# Computed effects of nanobody mutations at a site on an NlpC/P60 family protein

## Sequences

Target, a bacterial NlpC/P60 family protein (possibly one domain of it): MQAVEGAKVDYKDDFSNVRPGDLLFFGEKKISHVAISLGGKDYIHQSGDVHINSFDPNTQNYNEKNHKKLKAVRRFF

Binder, the starting nanobody: QVQLVESGGGLVQPGRSLRLSCAASGYTISGEPVAWYRQAPGKQRELVASIFGKGYTYYADSVKGRFTISRDNGKNTVYLQMNSLKPEDTAVYYCNVGLEGYWGQGTQVTVSS

Backbone model:
């Protein structure tokens, strides 16, 4: 695990830079939850059950709490 | 102390199969999301497949139908069965457990005549 590096992804407001497999880090004062991007605004995560959610507020699977807690997107090379 | 060890890589001819293993110690992976990523020389690491605690799976389009991710909780191990291998599958394959930063060292897969 020691040589793994993560690069910051500038996801902007439209998430166009986010690729499948990028890691999404959520939290307030500290990171409390992590998800895997499916590309763009879509992501999958496990919080009890598995959920597919979106950052697009016009979708049924939009999760406002997660959106407000998104702190970083990282890509591992 | 958590350790992840990838194994099962090698040099194979196109059309052949390999089975990769990601064995965890110091950490119980049942119920945890586990993903395989790969990185070819000069390219960024890309998601290949993932399996979640309830058995939901995801596959990148480039491997769908050829690769299968599975889990053996009794052995604390996740597998990637790679069938119909192509030269473009050549890469170092890494597993990631728990999403929060448990990564293995990688195992090299080379598909070449």
């Amino acid at each position: 695990m020691q040589a793994v590096e993560g690069a910051k992804v500038d996801y902007k407001d439209d998430f166009s830079n986010v690729r499948p497999g990028d890691l999404l880090f959520f939290g307030e004062k500290k990171i409390s939850h992590v998800a895997i991007s499916l590309g763009g605004k879509d992501y999958i995560h496990q919080s009890g059950d598995v959920h597919i959610n979106s950052f697009d507020p016009n979708t049924q699977n939009y999760n406002e709490k997660n959106h407000k807690k998104l702190k970083a997107v990282r890509r591992f090379f | 102390q958590v350790q992840l060890v990838e194994s099962g890589g090698g040099l194979v001819q196109p059309g052949r199969s390999l089975r990769l293993s990601c064995a965890a110690s110091g950490y119980t992976i049942s119920g945890e999301p586990v993903a395989w990523y790969r990185q070819a020389p000069g390219k960024q690491r890309e998601l290949v497949a993932s399996i979640f605690g309830k058995g939901y799976t995801y596959y990148a389009d480039s491997v769908k139908g050829r690769f299968t991710i599975s889990r053996d909780n009794g052995k604390n191990t996740v597998y990637l069965q790679m069938n119909s291998l192509k030269p473009e599958d050549t890469a170092v394959y890494y597993c990631n457990v728990g999403l929060e930063g448990y990564w293995g060292q990688g195992t090299q897969v080379t598909v070449s005549s």

## The target site and the starting interface

Many NlpC/P60 proteins are enzymes that cut peptides in the bacterial cell wall. The structures are models, and the effects of the mutations are likewise computed from the modelled interfaces, not measured by experiment.

The site is mostly a strand surface. Target residues Leu23, Phe25, Val34, Ile36, Leu38, Ile44 and Val50 give it a greasy character. Polar features sit at its edges: Gln46, the Gly48-Asp49 loop and Arg19, with Phe76 and Phe77 at the chain end.

In the starting model, the binder's CDR2 covers one side. Phe52 packs against target Ile44, Gln46 and Val50, Tyr56 against Ile44 and Val50, and Tyr58 against Leu38. Lys54 forms a salt bridge with target Asp49, while the backbones of Gly31 (CDR1) and Gly53 (CDR2) hydrogen-bond to target Gln46. In CDR3, Leu99 packs on target Val34 and Tyr102 on Met1. Framework residues contribute too: the Tyr37 side chain hydrogen-bonds to the backbone of target Gly21, Gln44 hydrogen-bonds to Arg19, and Arg45 and Trp103 meet the phenylalanines at the chain end.

## Trial 1: Gly101Ser + Tyr102Arg

The calculation is neutral on this CDR3 pair, and the working design remains the starting nanobody. Gly101 has no steady target contact, whereas Ser101 packs on target Val4 and Phe76. Arg102 loses the packing of Tyr102 on target Met1, and framework Gln44 no longer packs on Phe77. The gains and losses may simply offset each other.

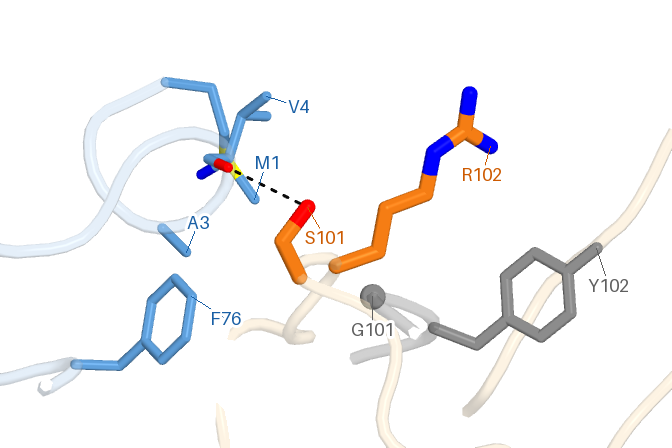
Gly101Ser + Tyr102Arg near target Met1, Ala3, Val4 and Phe76, with the old side chains in gray, the new ones in orange and the target's residues in blue. These views use one predicted model apiece and draw its polar contacts as dashes; some don't hold up in repeat predictions, and the text doesn't count them.

## Trial 2: Gly53Ile + Glu100Pro

Together, these mutations are favored by the calculation, and both enter the working design. In CDR2, Ile53 keeps the backbone hydrogen bond to target Gln46 and adds packing on Gln46 and Asp49. In CDR3, Glu100 lacks a steady contact, while Pro100 packs on target Phe25. The salt bridge from Lys54 to Asp49 disappears, so the result is not a gain at every point. A plausible reason is the added nonpolar contact, but the two mutations are not separated.

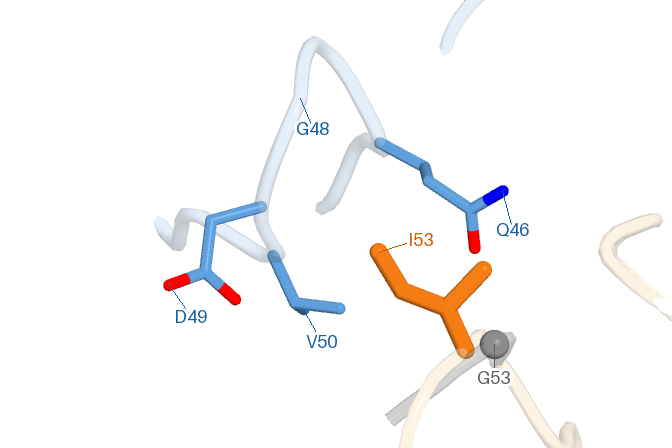
Gly53Ile near target Gln46, Gly48, Asp49 and Val50.

## Trial 3: Tyr56Phe

Removing the hydroxyl of Tyr56 in CDR2 makes no real difference to the calculation, and Tyr56 stays. Phe56 packs on target Ile44 and Val50 just as Tyr56 does. Since this mutation is tested alone, the inference is fairly direct: the ring does the work here, and the hydroxyl adds little.

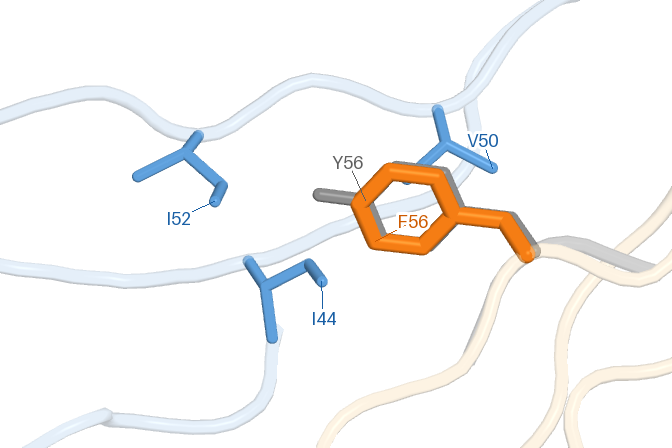
Tyr56Phe near target Ile44, Val50 and Ile52.

## Trial 4: Ile53Tyr + Leu99Trp

This pair is disfavored by the calculation, so Ile53 and Leu99 are retained. Tyr53 actually gains contacts: it still packs on target Gln46 and Asp49, reaches Gly48, and its side chain hydrogen-bonds to the backbone of Gly48 and Asp49. In CDR3, Leu99 packs on target Leu23, Val34 and Ile36, but Trp99 keeps only Val34 and adds Ile31. Pro100 also loses Phe25. The larger side chain at position 99 may disturb the CDR3 packing, although the pair leaves this unproven.

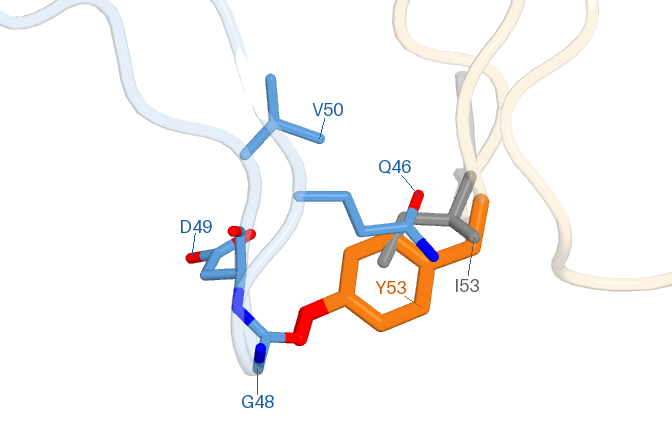
Ile53Tyr near target Gln46, Gly48, Asp49 and Val50.

## Trial 5: Gly31Tyr + Leu99His

The combination is strongly disfavored by the calculation, and neither mutation is kept. In the working design, the backbone of Gly31 in CDR1 hydrogen-bonds to target Gln46, and Leu99 packs on Leu23, Val34 and Ile36. With both replaced, the model gives no reliable placement of the binder, so new contacts cannot be read. Polar histidine is a poor match for the nonpolar patch under position 99, which may contribute; the share due to Tyr31 is unknown.

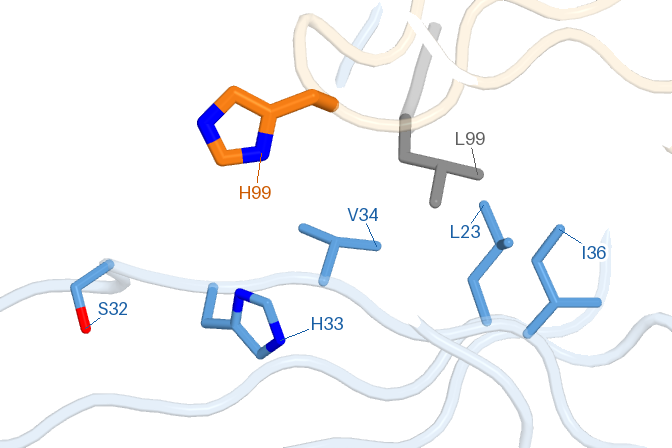
Leu99His near target Leu23, Ser32, His33, Val34 and Ile36.

## Trial 6: Ile53Arg + Tyr56Val

Here the calculation favors the change, and the working design now carries Arg53 and Val56 alongside Pro100. Arg53 retains the backbone hydrogen bond to target Gln46 and the packing on it, gives up Asp49, and gains a side-chain hydrogen bond to the backbone of Gly48. Val56 still packs on Val50 but drops Ile44. The salt bridge between Lys54 and target Asp49 returns. Added polar contact at the loop may outweigh the smaller surface at position 56, though the mutations are not tested apart.

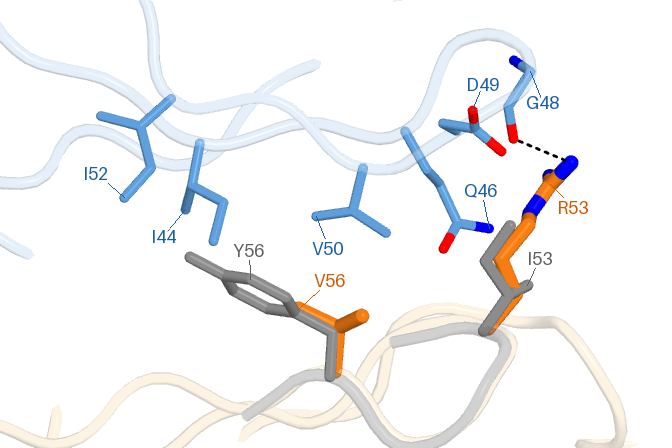
Ile53Arg + Tyr56Val near target Ile44, Gln46, Gly48, Asp49, Val50 and Ile52.

## Trial 7: Pro100Ile + Tyr102Thr

Both mutations fall in CDR3, and as a pair they are disfavored by the calculation; Pro100 and Tyr102 stay. Ile100 loses the packing of Pro100 on target Phe25 and finds no steady replacement. Tyr102 has only a marginal contact with Met1, and Thr102 an equally marginal one with Ala3. Phe52, in CDR2, also stops packing on Ile36. The lost Phe25 contact is a likely factor, and it suggests that being nonpolar is not enough at position 100.

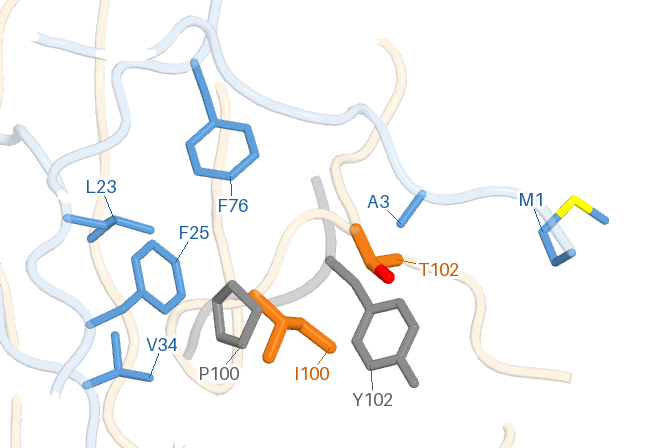
Pro100Ile + Tyr102Thr near target Met1, Ala3, Leu23, Phe25, Val34 and Phe76.

## Trial 8: Phe52Val

Shortening this CDR2 side chain is disfavored by the calculation, and Phe52 is kept. Phe52 packs on target Ile36, Ile44, Gln46 and Val50; Val52 packs on only Ile44 and His45, though its backbone gains a hydrogen bond to Gln46. Its neighbors shift as well. Arg53 exchanges its bonds to Gln46 and Gly48 for a side-chain hydrogen bond to the backbone of Gln46 and packing on His51, while Lys54 loses its salt bridge with Asp49. Valine is probably too small to fill the space left by the ring.

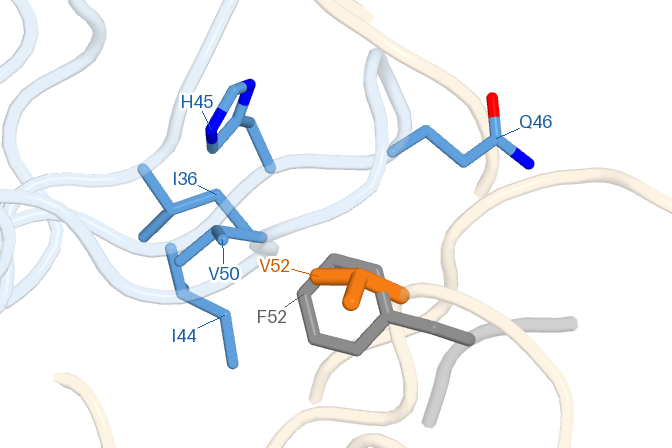
Phe52Val near target Ile36, Ile44, His45, Gln46 and Val50.

## Trial 9: Glu32Ser + Phe52Leu

Strongly disfavored by the calculation, this pair leaves the working design unchanged. Glu32 in CDR1 makes only a slight contact with target Gln46, whereas Phe52 packs broadly on Ile36, Ile44, Gln46 and Val50. The doubly mutated binder has no dependable modelled placement. Loss of the aromatic ring at position 52 is the likelier cause, given how little Glu32 touches, but the pair cannot confirm it.

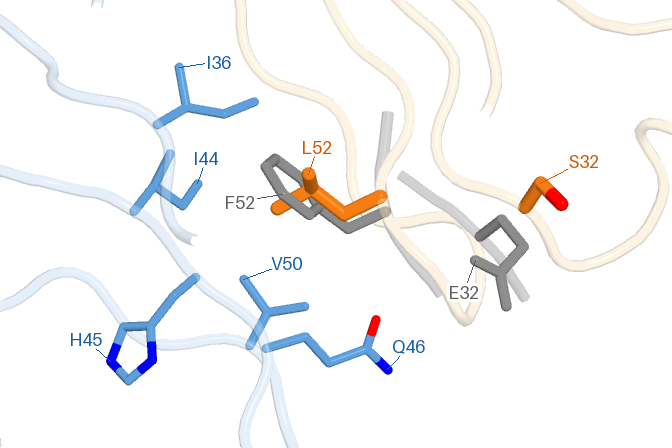
Phe52Leu + Glu32Ser near target Ile36, Ile44, His45, Gln46 and Val50.

## Trial 10: Leu99Lys + Tyr102Gly

These CDR3 mutations are also strongly disfavored by the calculation, and both original residues remain. Leu99 packs on target Leu23, Val34 and Ile36, while Tyr102 makes only a marginal contact with Met1. The model no longer places the altered binder with any certainty. A positive charge facing a nonpolar patch is a reasonable explanation, with an unknown contribution from Gly102.

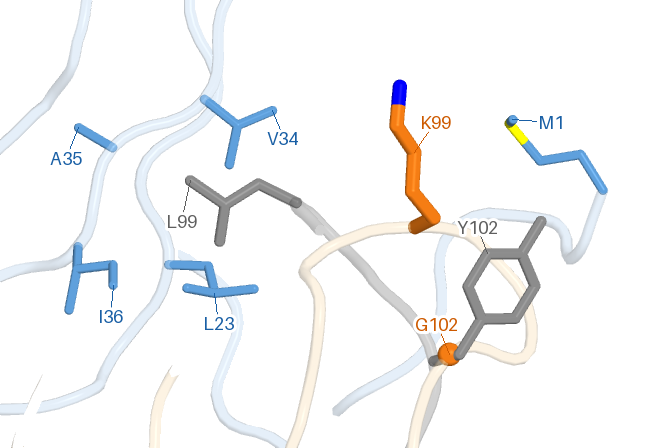
Leu99Lys + Tyr102Gly, laid onto the earlier design's pose, near target Met1, Leu23, Val34, Ala35 and Ile36.

## Trial 11: Arg53Phe + Tyr58Lys

The calculation strongly disfavors this CDR2 pair, so Arg53 and Tyr58 stay. Arg53 bonds to target Gln46 through its backbone and to the backbone of Gly48 through its side chain; Tyr58 packs on Leu38. No trustworthy placement emerges once both are changed. Phe53 cannot form the side-chain hydrogen bond, and Lys58 sets a charge against a leucine. Either could matter, and the trial does not say which.

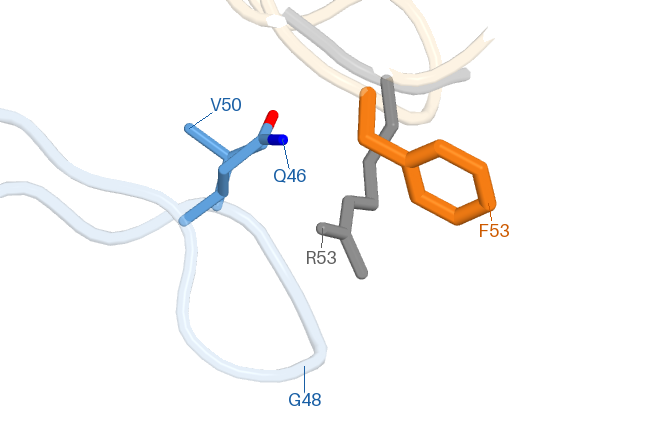
Arg53Phe, laid onto the earlier design's pose, near target Gln46, Gly48 and Val50.

## Trial 12: Arg53Gly + Val56Phe

This pair is disfavored by the calculation and is not carried forward. Gly53 keeps the backbone hydrogen bond to target Gln46 but loses the packing on that residue and the side-chain bond to Gly48. Phe56 packs on Ile44 as well as Val50, more than Val56 manages. Pro33 in CDR1 also stops packing on Gln46. The extra ring contact evidently does not compensate, perhaps because the arginine side chain is missing.

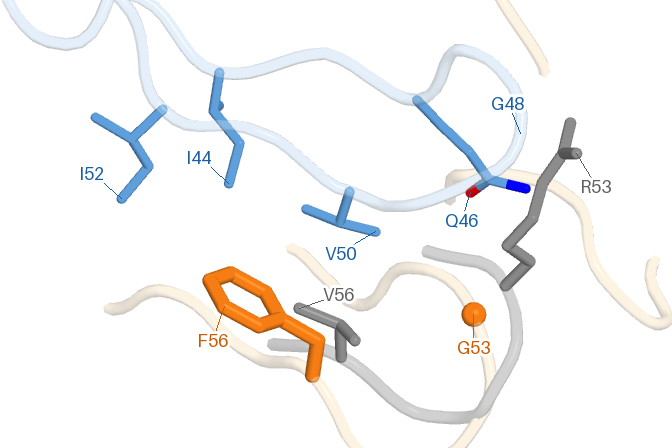
Arg53Gly + Val56Phe near target Ile44, Gln46, Gly48, Val50 and Ile52.

## Trial 13: Arg53Gly + Pro100Gly

With glycine at both positions, the design is disfavored by the calculation, and Arg53 and Pro100 are retained. Gly53 again preserves only the backbone hydrogen bond to target Gln46. Gly100 replaces the packing on Phe25 with faint contacts to Val4, Leu23 and Phe76. Phe52 trades Ile36 for His45, Leu99 adds Ala35, and Pro33 loses Gln46. Removing two side chains probably leaves too little contact, but their separate costs are unknown.

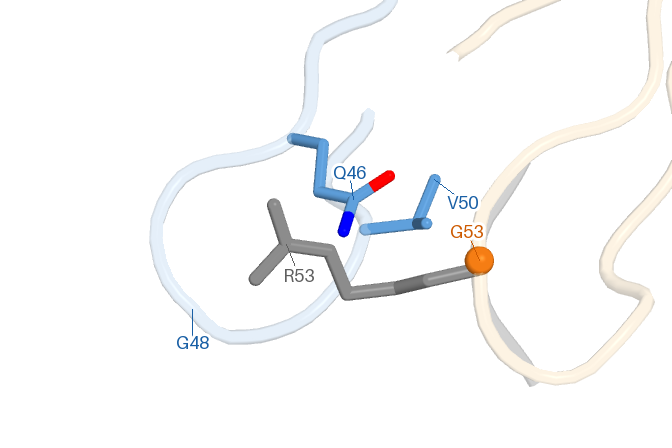
Arg53Gly near target Gln46, Gly48 and Val50.

## Trial 14: Arg53Thr + Gly101Ser

The calculation disfavors this combination, and neither mutation is adopted. Thr53 keeps the backbone hydrogen bond to target Gln46 and the packing on it, but not the side-chain bond to Gly48. Ser101 makes only a slight contact with Ala3. Elsewhere, Phe52 loses Ile36 and Leu99 loses Leu23. Threonine is shorter than arginine, which may explain the missing bond at the loop.

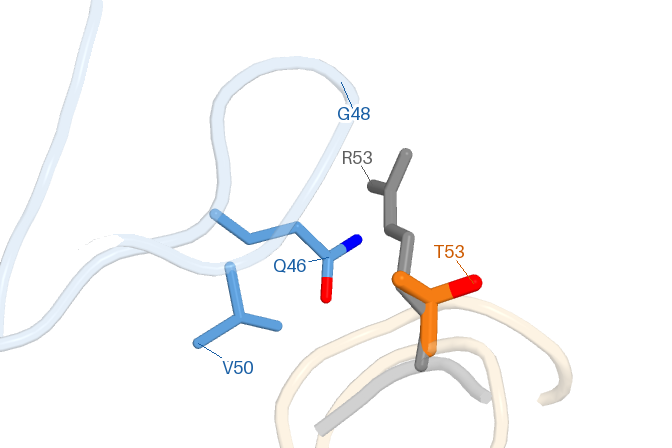
Arg53Thr near target Gln46, Gly48 and Val50.

## Trial 15: Phe52Trp

Enlarging the aromatic side chain is favored by the calculation, and Trp52 joins the working design. It keeps all the packing of Phe52, on target Ile36, Ile44, Gln46 and Val50, and adds His45. The one loss is the packing of Pro33 on Gln46. As a single mutation, this gives a clear inference: a larger aromatic surface suits this mostly nonpolar area.

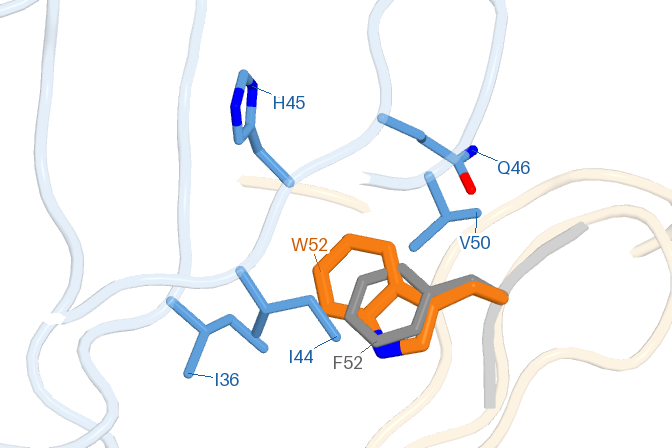
Phe52Trp near target Ile36, Ile44, His45, Gln46 and Val50.

## Trial 16: Trp52Val + Leu99Met

This pair is strongly disfavored by the calculation, leaving Trp52 and Leu99 in place. Trp52 packs on five target residues, from Ile36 to Val50, and Leu99 packs on Val34 and Ile36. The modelled placement becomes unreliable when both change. Loss of the large ring system is a likely contributor; whether methionine alone would be tolerated remains open.

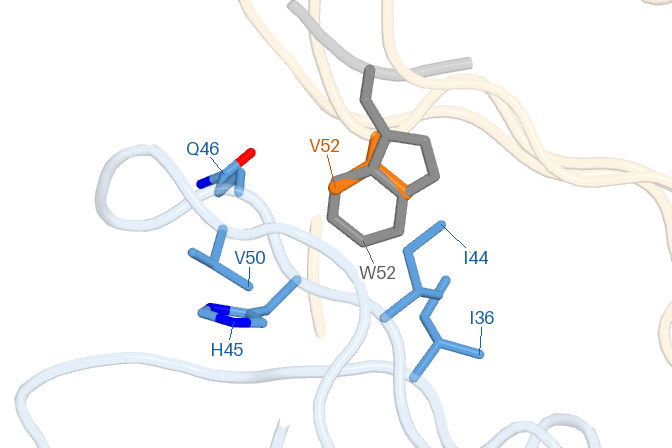
Trp52Val near target Ile36, Ile44, His45, Gln46 and Val50.

## Trial 17: Pro33Thr + Val56Arg

Strongly disfavored by the calculation, these mutations are not retained. Thr33 gains a hydrogen bond to target Gln46, and Arg56 still packs on Val50. However, the backbone of Gly31 loses its hydrogen bond to Gln46, and Arg53 loses the one to the backbone of Gly48. A charged side chain beside nonpolar Val50 may be unfavorable, but the contacts do not fully account for so large an effect.

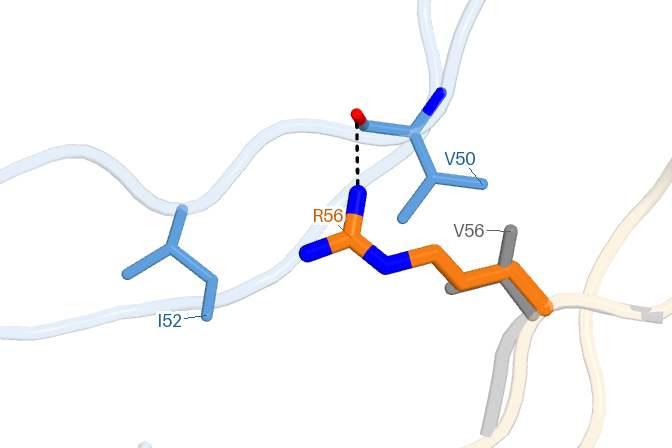
Val56Arg near target Val50 and Ile52.

## The final design

The best design is the one reached with Phe52Trp. It differs from the starting nanobody by Phe52Trp, Gly53Arg, Tyr56Val and Glu100Pro, and the calculation favors it strongly over that start. Confidence in its modelled interface is moderate.

Final binder: QVQLVESGGGLVQPGRSLRLSCAASGYTISGEPVAWYRQAPGKQRELVASIWRKGVTYYADSVKGRFTISRDNGKNTVYLQMNSLKPEDTAVYYCNVGLPGYWGQGTQVTVSS

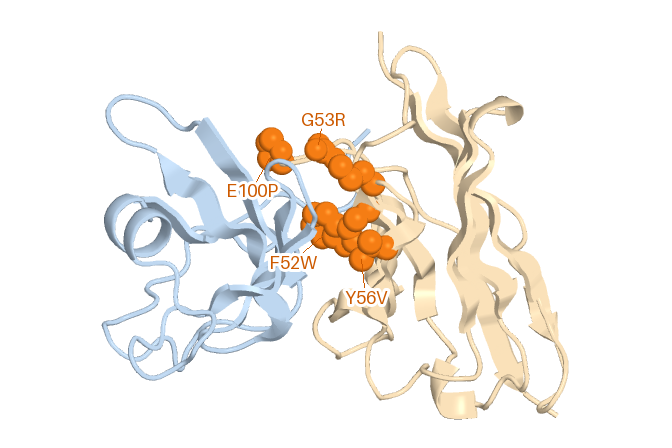
The whole final complex, with the target in pale blue, the binder in pale orange and the side chains that differ from the start as orange spheres.

## What this target wants from a binder

The predictions favor a large aromatic side chain at position 52, over the nonpolar area around target Ile36, Ile44 and Val50. This is the best-supported lesson: tryptophan is favored over phenylalanine, and valine disfavored, in single mutations.

At position 53, arginine is the best residue found. It combines the backbone hydrogen bond to target Gln46 with a side-chain bond to the Gly48 backbone. Replacing it with glycine, threonine or phenylalanine is disfavored every time, though always alongside another mutation. Contact count alone is a poor guide, as tyrosine there shows.

Position 56 accepts an uncharged side chain against target Val50. Tyrosine and phenylalanine are equivalent, valine appears in the best design, and arginine is best avoided, with the doubt that comes from paired changes. Lys54 is worth keeping for its salt bridge with target Asp49, though it is never mutated.

In CDR3, the predictions favor leucine at position 99, against target Val34 and Ile36. Tryptophan, histidine, lysine and methionine all appear in disfavored pairs. Proline at position 100 suits target Phe25, and isoleucine or glycine there loses that packing. Positions 101 and 102 offer little evidence of benefit from change.

Tyr58 against target Leu38 and Gly31 near Gln46 are also sensible to preserve, but each rests on one paired trial. Overall, the site calls for broad nonpolar packing at its center and hydrogen bonding at the Gln46-Gly48 edge, and the predictions speak against placing charge on the nonpolar patch.